The target was the haemin-degrading HemS/ChuX domain-containing protein from Enterobacteriaceae.

Target sequence: MTDVHQFFGLLRKYQLSRQQAFRLVSDDLACRVDRHALPSLLETVRGEGNEIMIFVGNRGCVQIFTGALEKLAPMRGWLNIFNTTFTLHLREESVDEVWVTRKPTSDGHVTSVELFAKDGTQIAQLYGQRSGAPSRRNGASSRPPDP

Starting antibody Fv, numbered sequentially along each chain: VH: QVQLQESGAELVRPGASVKLSCKASGYTSPYNYMNWVKQRPGQGLEWIGNIDTNDGEINYNQKFKDKATLTVDKSSNTAYIQLSSPTSEDSAVYYCTRDDGELVYWGQGTTLTVSA VL: DIQLTQSPALMSASPGEKVTMTCSASSSVFQVYWYQQKPRSSPKPWIYLTNSLASGVPARFSGSGSGTSYSLTISSMEAEDAATYYCQQGYTYPDTFGGGTKLELK

The predicted pose of the binder on its target:
């Protein structure tokens, strides 16, 4: 699978949920992580200082943030992001599955962190910057890139 | 601005249950916890527990689970701490605090004196 | 429970001196909070999210740290800075406070 259009085409062709497709692809494209590691995963993103996008939405709207994470404060089962003009309060117990994905693009990969509730509802998506590694570059790393 | 108004000083005899109150004003949020903190004279701060003022979820410090009962009246935005069977060890200033995960707002404190 | 150990428990500084006090956690926390308390007063928020100054706090104060090691620094001591300073973590239940550092004017 060489770009994100092929991924969306796969979902449509086989009528798959995103989680179903993630389970079917190789681990270097989608890897489930322990949901209890989510604070440390996000701290790595914050510490690297890379710009990310955060998508939070429902049937009626999508709110989009773009920027680096300024302050990450896990507290009492909440994972909080406090930026100057953006605040996110994420209740950790609402998150059932966490997936780290590398979606191919025409000039590399886009890394994402995707959060799902127990009923399959998507809670949030975080997208990292584009990676320079083409999808057919075998053997580069067994670990997915951070978002 | 969040403002926390605590009830006035109390003097009680050992064993006479006591209930302290903390009324919040000036802020409402889905992230909405009221905490209670104990400070004995000349000593440090101890977290007693908190309550989610929206749904009543309570989290106790295990040290205080058999001493303190936390409640909330959502209609008046008032949190309560009830101390069972007070002893001289319960003589302290009791603070309520409210936090949004970023800033913490403190009440003025309520002094409880337990005397024979 | 995450234990916070503040050092020193008691210190003195003359006006103009640099002051540094520490808060060490028994396991990693992501942020700490600092409070200033003067006698017969409630604790006041001083530094939140490790290094952000609360409203009205003079710029001579700063906070730093990560993981298990945090500090509060006063670049130049002033008389009104004499107080007891507490650190707090809220990462996991129960919330815990350090034992405090009492800062006196020499």
């Amino acid at each position: 699978m060489t770009d994100v259009h092929q991924f969306f085409g796969l979902l449509r062709k086989y009528q798959l949920s995103r989680q179903q497709a993630f389970r079917l692809v190789s681990d270097d494209l989608a890897c489930r992580v322990d949901r209890h590691a989510l604070p440390s995963l996000l701290e790595t993103v914050r510490g690297e200082g890379n710009e990310i996008m955060i998508f939070v939405g429902n049937r009626g709207c999508v709110q989009i943030f773009t920027g680096a994470l300024e302050k990450l404060a896990p507290m009492r089962g909440w994972l909080n992001i406090f930026n100057t003009t953006f605040t996110l309060h994420l209740r950790e117990e609402s998150v059932d599955e966490v997936w780290v994905t590398r979606k191919p693009t025409s000039d590399g990969h886009v890394t994402s962190v995707e959060l799902f509730a127990k009923d399959g509802t998507q809670i949030a998506q975080l997208y990292g910057q584009r990676s320079g590694a083409p999808s057919r570059r075998n053997g580069a790393s067994s670990r997915p890139p951070d978002p | 601005q969040v403002q926390l108004q605590e009830s006035g000083a109390e003097l009680v005899r050992p064993g006479a249950s006591v209930k302290l109150s903390c009324k919040a004003s000036g802020y409402t949020s889905p992230y909405n916890y009221m905490n209670w903190v104990k400070q004995r004279p000349g000593q440090g701060l101890e977290w007693i527990g908190n309550i989610d003022t929206n749904d009543g979820e309570i989290n106790y410090n295990q040290k205080f689970k058999d001493k303190a009962t936390l409640t909330v009246d959502k209609s008046s935005n008032t949190a309560y701490i009830q101390l069972s069977s007070p002893t001289s060890e319960d003589s302290a200033v009791y603070y309520c605090t409210r936090d949004d995960g970023e800033l913490v707002y403190w009440g003025q404190g309520t002094t409880l004196t337990v005397s024979a | 429970d995450i234990q916070l150990t503040q050092s020193p428990a008691l210190m003195s500084a003359s006006p103009g001196e640099k002051v540094t006090m520490t808060c060490s956690a028994s396991s990693s926390v992501f942020q700490v909070y600092w409070y200033q308390q003067k006698p017969r007063s409630s604790p006041k928020p001083w530094i939140y999210l490790t290094n952000s100054l609360a409203s009205g706090v003079p710029a001579r104060f700063s906070g730093s740290g990560s993981g298990t090691s945090y500090s509060l620094t006063i670049s130049s001591m002033e008389a009104e800075d004499a107080a007891t300073y507490y650190c707090q973590q809220g990462y996991t239940y129960p919330d815990t406070f350090g034992g405090g550092t009492k800062l006196e004017l020499k």

All structures and effects on binding here were computed rather than measured, so they may be mistaken.

The first mutant combined VH N50Y, VH D99Q and VL Y91H. VH N50 had grazed target R76, VH D99 had formed a salt bridge with it, and VL Y91 had packed on target P74 while hydrogen bonding to R76, backbone to backbone. The predicted effect was strongly negative. No reliable pose emerged; losing the charge opposite R76 was a plausible cause, though the mutations could not be separated.

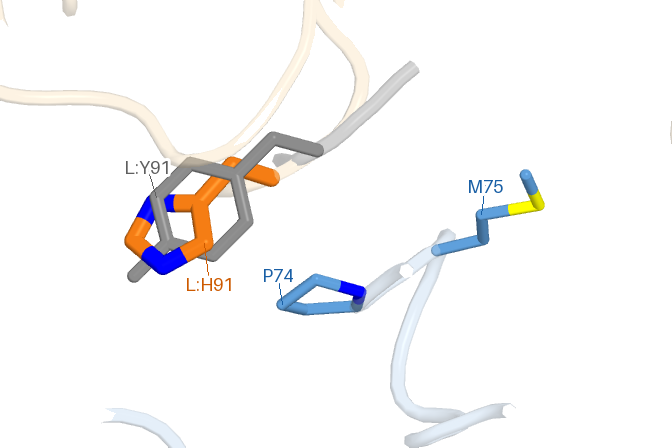
VL Y91H beside target P74 and M75, with the old side chain gray, the new one orange and target residues blue. In every panel, a dashed line is a polar contact in that particular model; the description keeps to bonds found in a majority of the models.

Next came VH G101W, VH E102L and VL Y93L. The glycine had brushed target M75 and F82, the glutamate had rested on F82, and the tyrosine had lain against target R76. Predicted affinity decreased sharply. The complex could not be modelled with confidence, perhaps because tryptophan needed room that glycine had not.

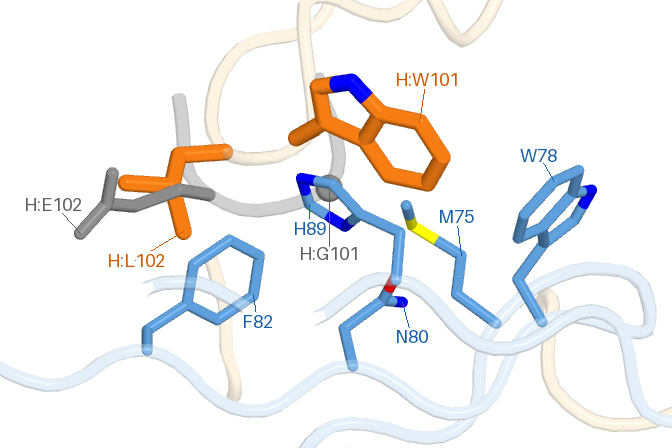
VH G101W and E102L with target M75, W78, F82 and H89.

VL Y91A, on its own, removed the ring from the residue that contacted target P74 and R76. This mutant was predicted to bind more weakly. Its pose was uncertain, but alanine can still make backbone hydrogen bonds, so the missing ring was the likelier problem.

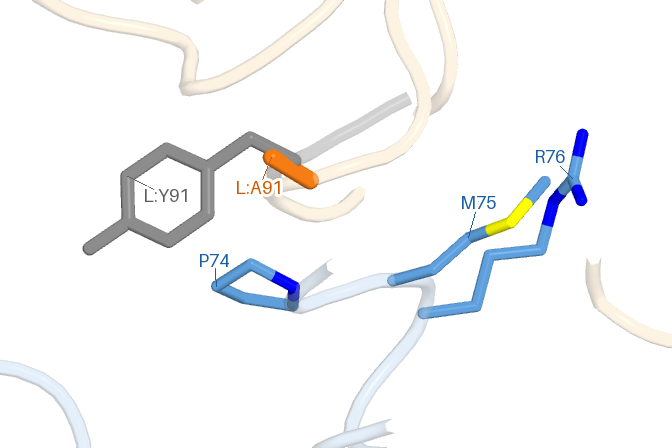
VL Y91A near target P74, M75 and R76.

VH D52Y was paired with VL F30W. The aspartate had only skimmed target R91, while the phenylalanine had packed against target P39, E43 and P74. Predicted affinity increased, and this became the running best. VH Y52 now lay against target W78 and R91, and VL W30 covered E43 and P74. Either larger aromatic side chain could have helped by burying more surface.

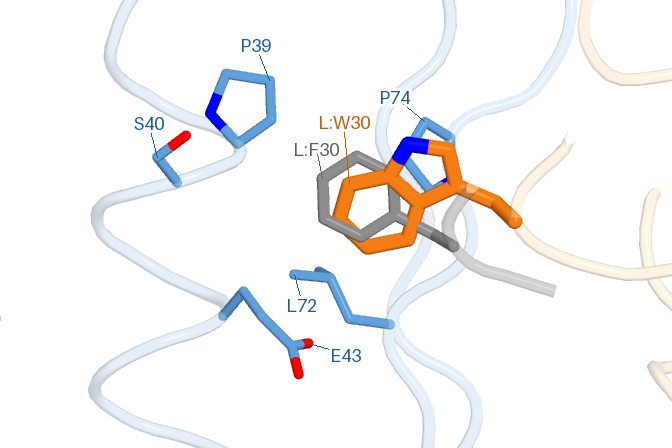
VL F30W with target P39, E43, L72 and P74.

On that background came VH Y33W, VH D55L and VL Y48W. VH Y33 had packed on and hydrogen bonded to target W78, VH D55 had formed a salt bridge with target R91, and VL Y48, a framework residue, had grazed target K71. Predicted affinity was essentially unchanged, so the running best stayed. VH W33 packed on target R76 and W78, VL W48 reached target F82, and VH L55 hardly met R91. Added packing may have offset the lost polar bonds.

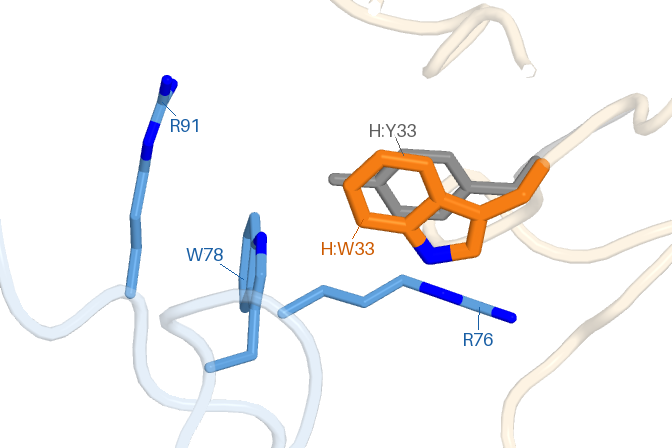
VH Y33W among target R76, W78 and R91.

Another mutant carried VH Y31I, VH E102T and VL L49F. The original residues had packed, respectively, on target W78 and H89, on F82, and on K71 and F82. It was predicted to bind much more weakly. There was no dependable pose to inspect, but changing both neighbours of F82 at once may have spoiled the fit there.

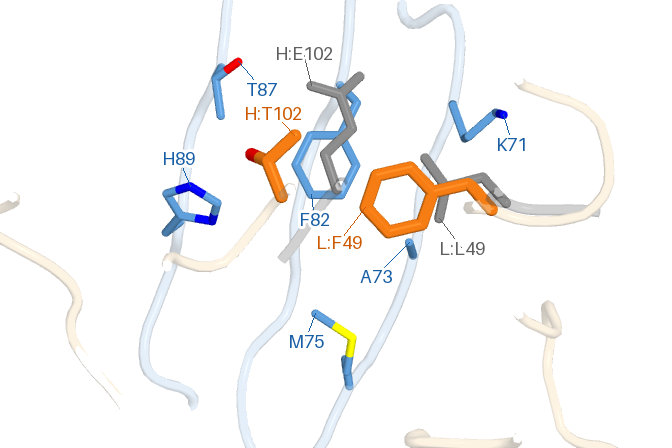
VL L49F and VH E102T with target K71, A73, F82 and H89.

VL Y48M, L49A and Y93I replaced a light contact with target K71, packing on K71 and F82, and packing on R76, respectively. The predicted effect was negative. VL M48 made no lasting contact, VL A49 had just a backbone hydrogen bond to K71, and VL I93 still lay on R76. The hydrogen bonds from VH Y33 to target W78 and from VL Y91 to R76 also disappeared. Shrinking the leucine probably left F82 less well covered.

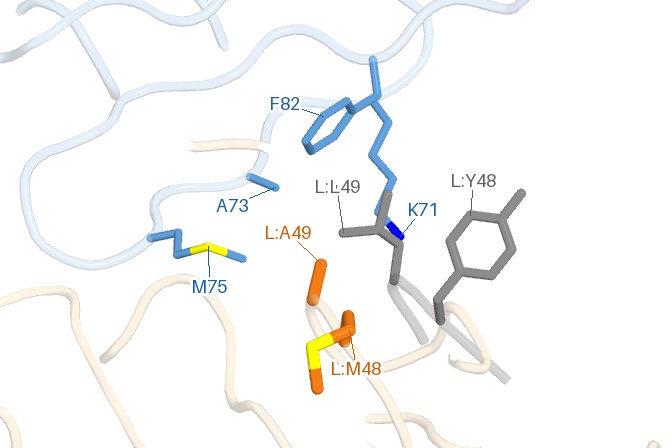
VL L49A and Y48M near target K71, A73, M75 and F82.

VH Y31E put a carboxylate where a ring had packed on target W78 and H89. Predicted affinity decreased. The glutamate scarcely reached W78, and hydrogen bonds rearranged across both chains, with VH Y33 switching from W78 to target R91. This aromatic patch seemed to prefer a nonpolar partner.

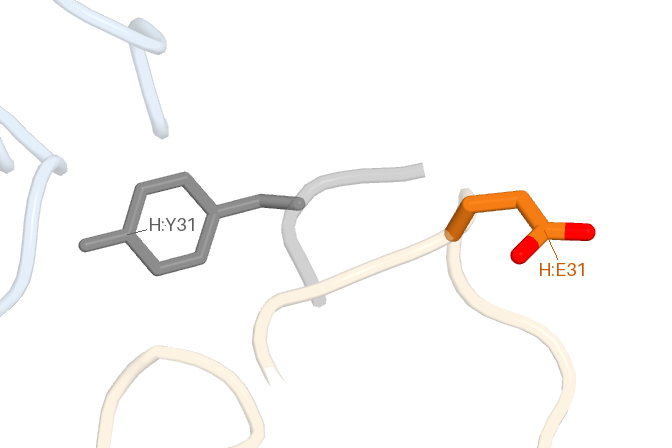
VH Y31E, with the old binder laid onto the new pose and no target residue close enough to be drawn.

VH Y52N replaced the tyrosine lying against target W78 and R91. The predicted effect was neutral, and the mutation was not kept. Asparagine only brushed R91, while VL G90 and D95 gained contacts with target R76. The ring therefore looked dispensable, which suggested that VL F30W had supplied much of the earlier gain.

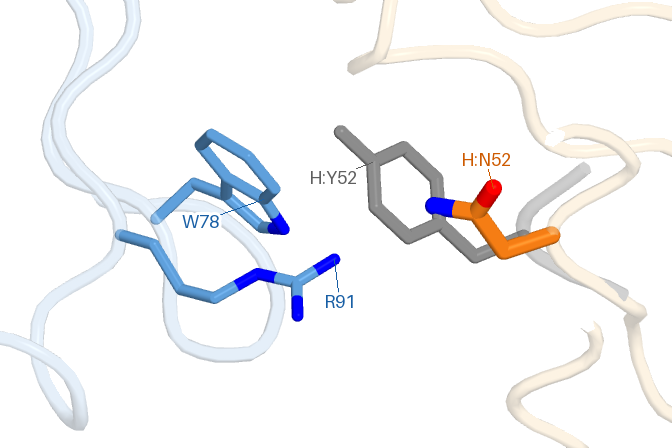
VH Y52N beside target W78 and R91.

VH Y31I, VH Y52E and VL Y91F were then tried together. These tyrosines had touched target W78 and H89, W78 and R91, and P74 and R76, respectively. The mutant was predicted to bind about as tightly as the running best, which stayed in place. VH I31 kept W78, VH E52 had no stable contact, and VL F91 packed on target A73 and M75. VH P30 picked up W78 and H89, possibly compensating for losses that included the VH D55 salt bridge.

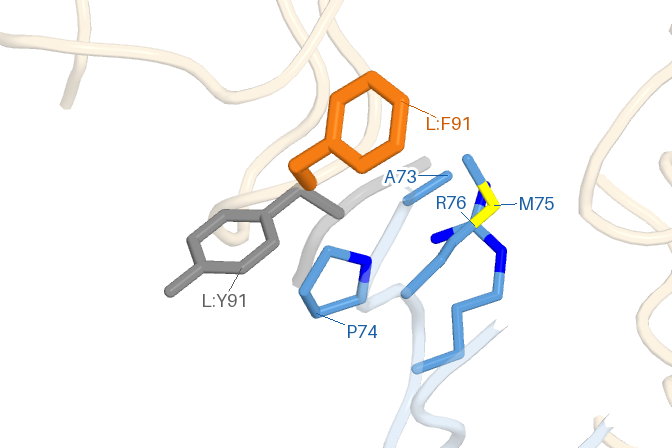
VL Y91F with target A73, P74, M75 and R76.

VL Y91W enlarged the ring that sat on target P74, in the residue whose backbone bonded to R76. The predicted effect was negative. Tryptophan retained both interactions, so the contacts did not explain the drop. Taken with the alanine and phenylalanine results, it hinted at a preference for a ring of about tyrosine's size.

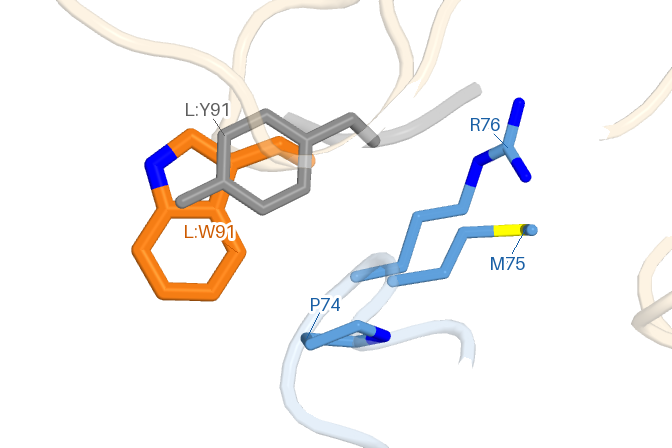
VL Y91W against target P74, M75 and R76.

VL Y93D exchanged the tyrosine packed on target R76 for a small acidic residue. This mutant was predicted to bind more tightly and became the running best. The aspartate made only slight contact with R76, and VL Q31 moved its hydrogen bond from the backbone of target P74 to that of L72. Extra negative charge near the arginine may have helped, although no new salt bridge appeared.

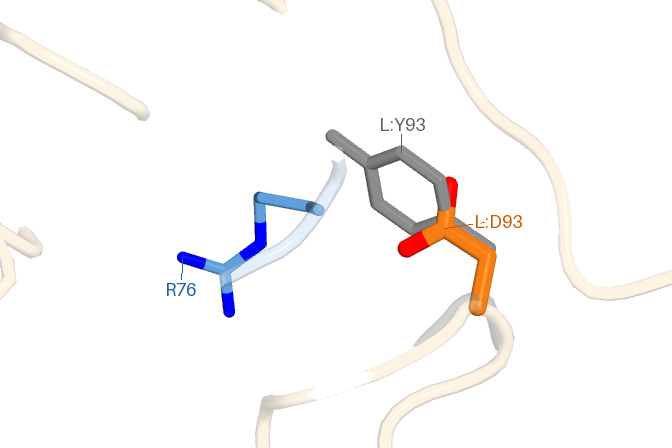
VL Y93D next to target R76.

The following mutant combined VH Y31L, VH E102P and the reversion VL D93Y. The outgoing residues had packed on target W78 and H89, packed on F82, and grazed R76, respectively. Predicted affinity decreased. Leucine and proline kept their predecessors' partners, and the tyrosine returned to R76, but the contacts of VL W30 and Q31 with target L72 were lost. Undoing the favorable aspartate probably contributed, and proline may have constrained the VH loop.

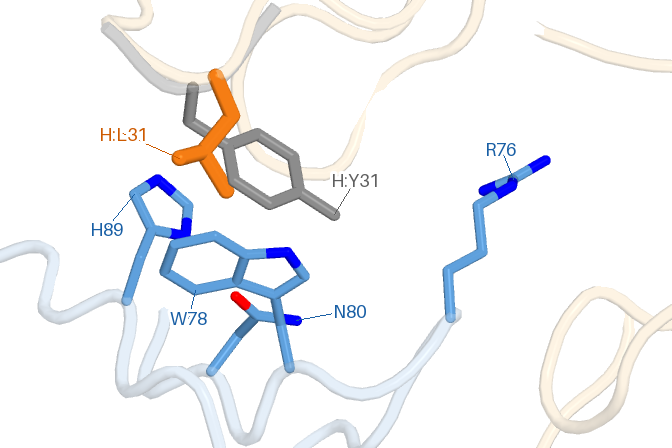
VH Y31L with target R76, W78, N80 and H89.

VL Q31R was tested with VL G90I. The glutamine had bonded to the backbone of target L72 and packed on A73, while the glycine had skimmed M75 and R76. The predicted effect was negative and large. The pose shifted: VL R31 found no steady partner, VL I90 packed on M75, and VH Y31 left target W78 and H89. A long, positive side chain may have been a poor match for a strand flanked by target K71 and R76.

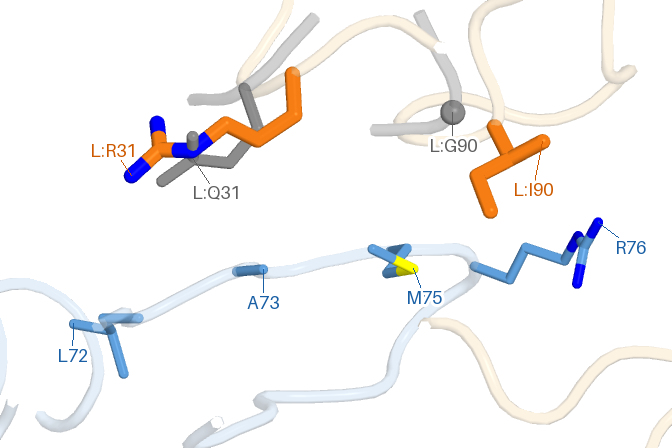
VL G90I and Q31R near target L72, A73, M75 and R76.

VH G101A and VL D93K altered residues in light contact with the target, the former at M75 and F82 and the latter at R76. The pair was predicted to bind far more weakly. In a displaced pose, VH A101 took over target W78 and H89 from VH Y31, and VL K93 formed a salt bridge with target E93. Repulsion from R76 or crowding at the former glycine could have driven the move.

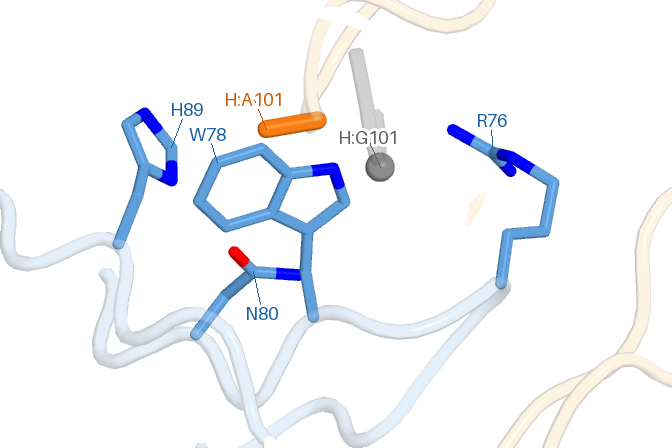
VH G101A with target R76, W78, N80 and H89, the old binder laid onto the new pose.

VH Y31L and VL D93Y were then combined with VL Q31R, changing the contacts with target W78 and H89, with R76, and with L72 and A73, respectively. Predicted affinity decreased steeply. No trustworthy pose was obtained. Both mutants containing VL Q31R had now fared very poorly, which cast suspicion on the arginine without isolating it.

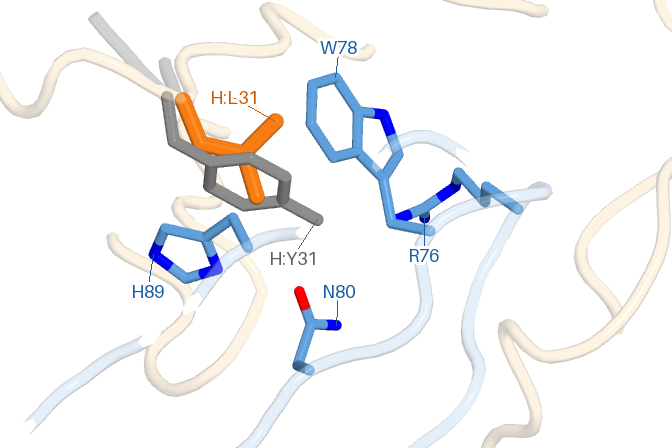
VH Y31L alongside target R76, W78, N80 and H89.

VH Y31L was also tried with VL S52D and VL G90I. The tyrosine had packed on target W78 and H89, the serine had hydrogen bonded to K71, and the glycine had brushed M75 and R76. The predicted effect was positive, and all three were carried into a new running best. VH L31 kept both partners, VL D52 formed a salt bridge with K71, and VL I90 made only slight contact. VH Y33 also gained packing on M75, and VH D100 on H89. The new charge pair was an appealing explanation, but it was never tested alone.

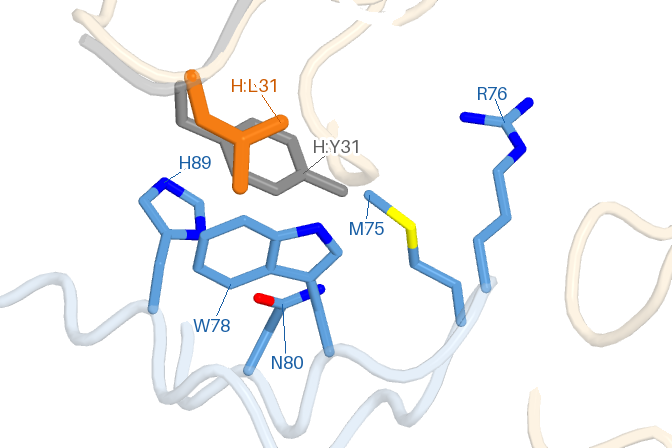
VH Y31L with target M75, R76, W78 and H89.

That mutant was the best overall, carrying VH Y31L and D52Y with VL F30W, S52D, G90I and Y93D. It was predicted to bind much more tightly than the starting Fv, with a moderately confident interface.

Final sequence: VH: QVQLQESGAELVRPGASVKLSCKASGYTSPLNYMNWVKQRPGQGLEWIGNIYTNDGEINYNQKFKDKATLTVDKSSNTAYIQLSSPTSEDSAVYYCTRDDGELVYWGQGTTLTVSA VL: DIQLTQSPALMSASPGEKVTMTCSASSSVWQVYWYQQKPRSSPKPWIYLTNDLASGVPARFSGSGSGTSYSLTISSMEAEDAATYYCQQIYTDPDTFGGGTKLELK

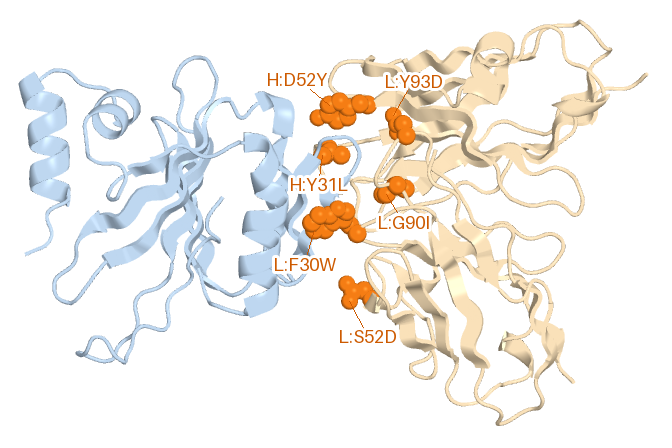
The final complex, with the target pale blue, the binder pale orange and side chains that differ from the start as orange spheres.

Overall, the predictions favored acidic side chains facing the target's basic residues: VH D99 and VL D95 at R76 with VL D93 nearby, VL D52 at K71, and VH D55 and E57 at R91. They also favored nonpolar cover, with tryptophan at VL 30 over target P39, E43, L72 and P74, a tyrosine-sized ring at VL 91, and leucine or tyrosine at VH 31 against target W78 and H89. VH Y33 supported the W78 contact and VL Q31 bonded to the target backbone, while VH 52 was tolerant.

The clearest things to avoid were glutamate at VH 31 and alanine or tryptophan at VL 91. On evidence from combined mutations only, the predictions also argued against positive charge at VL 31 or 93, and against disturbing VH G101, VH E102 or VL L49 around target F82.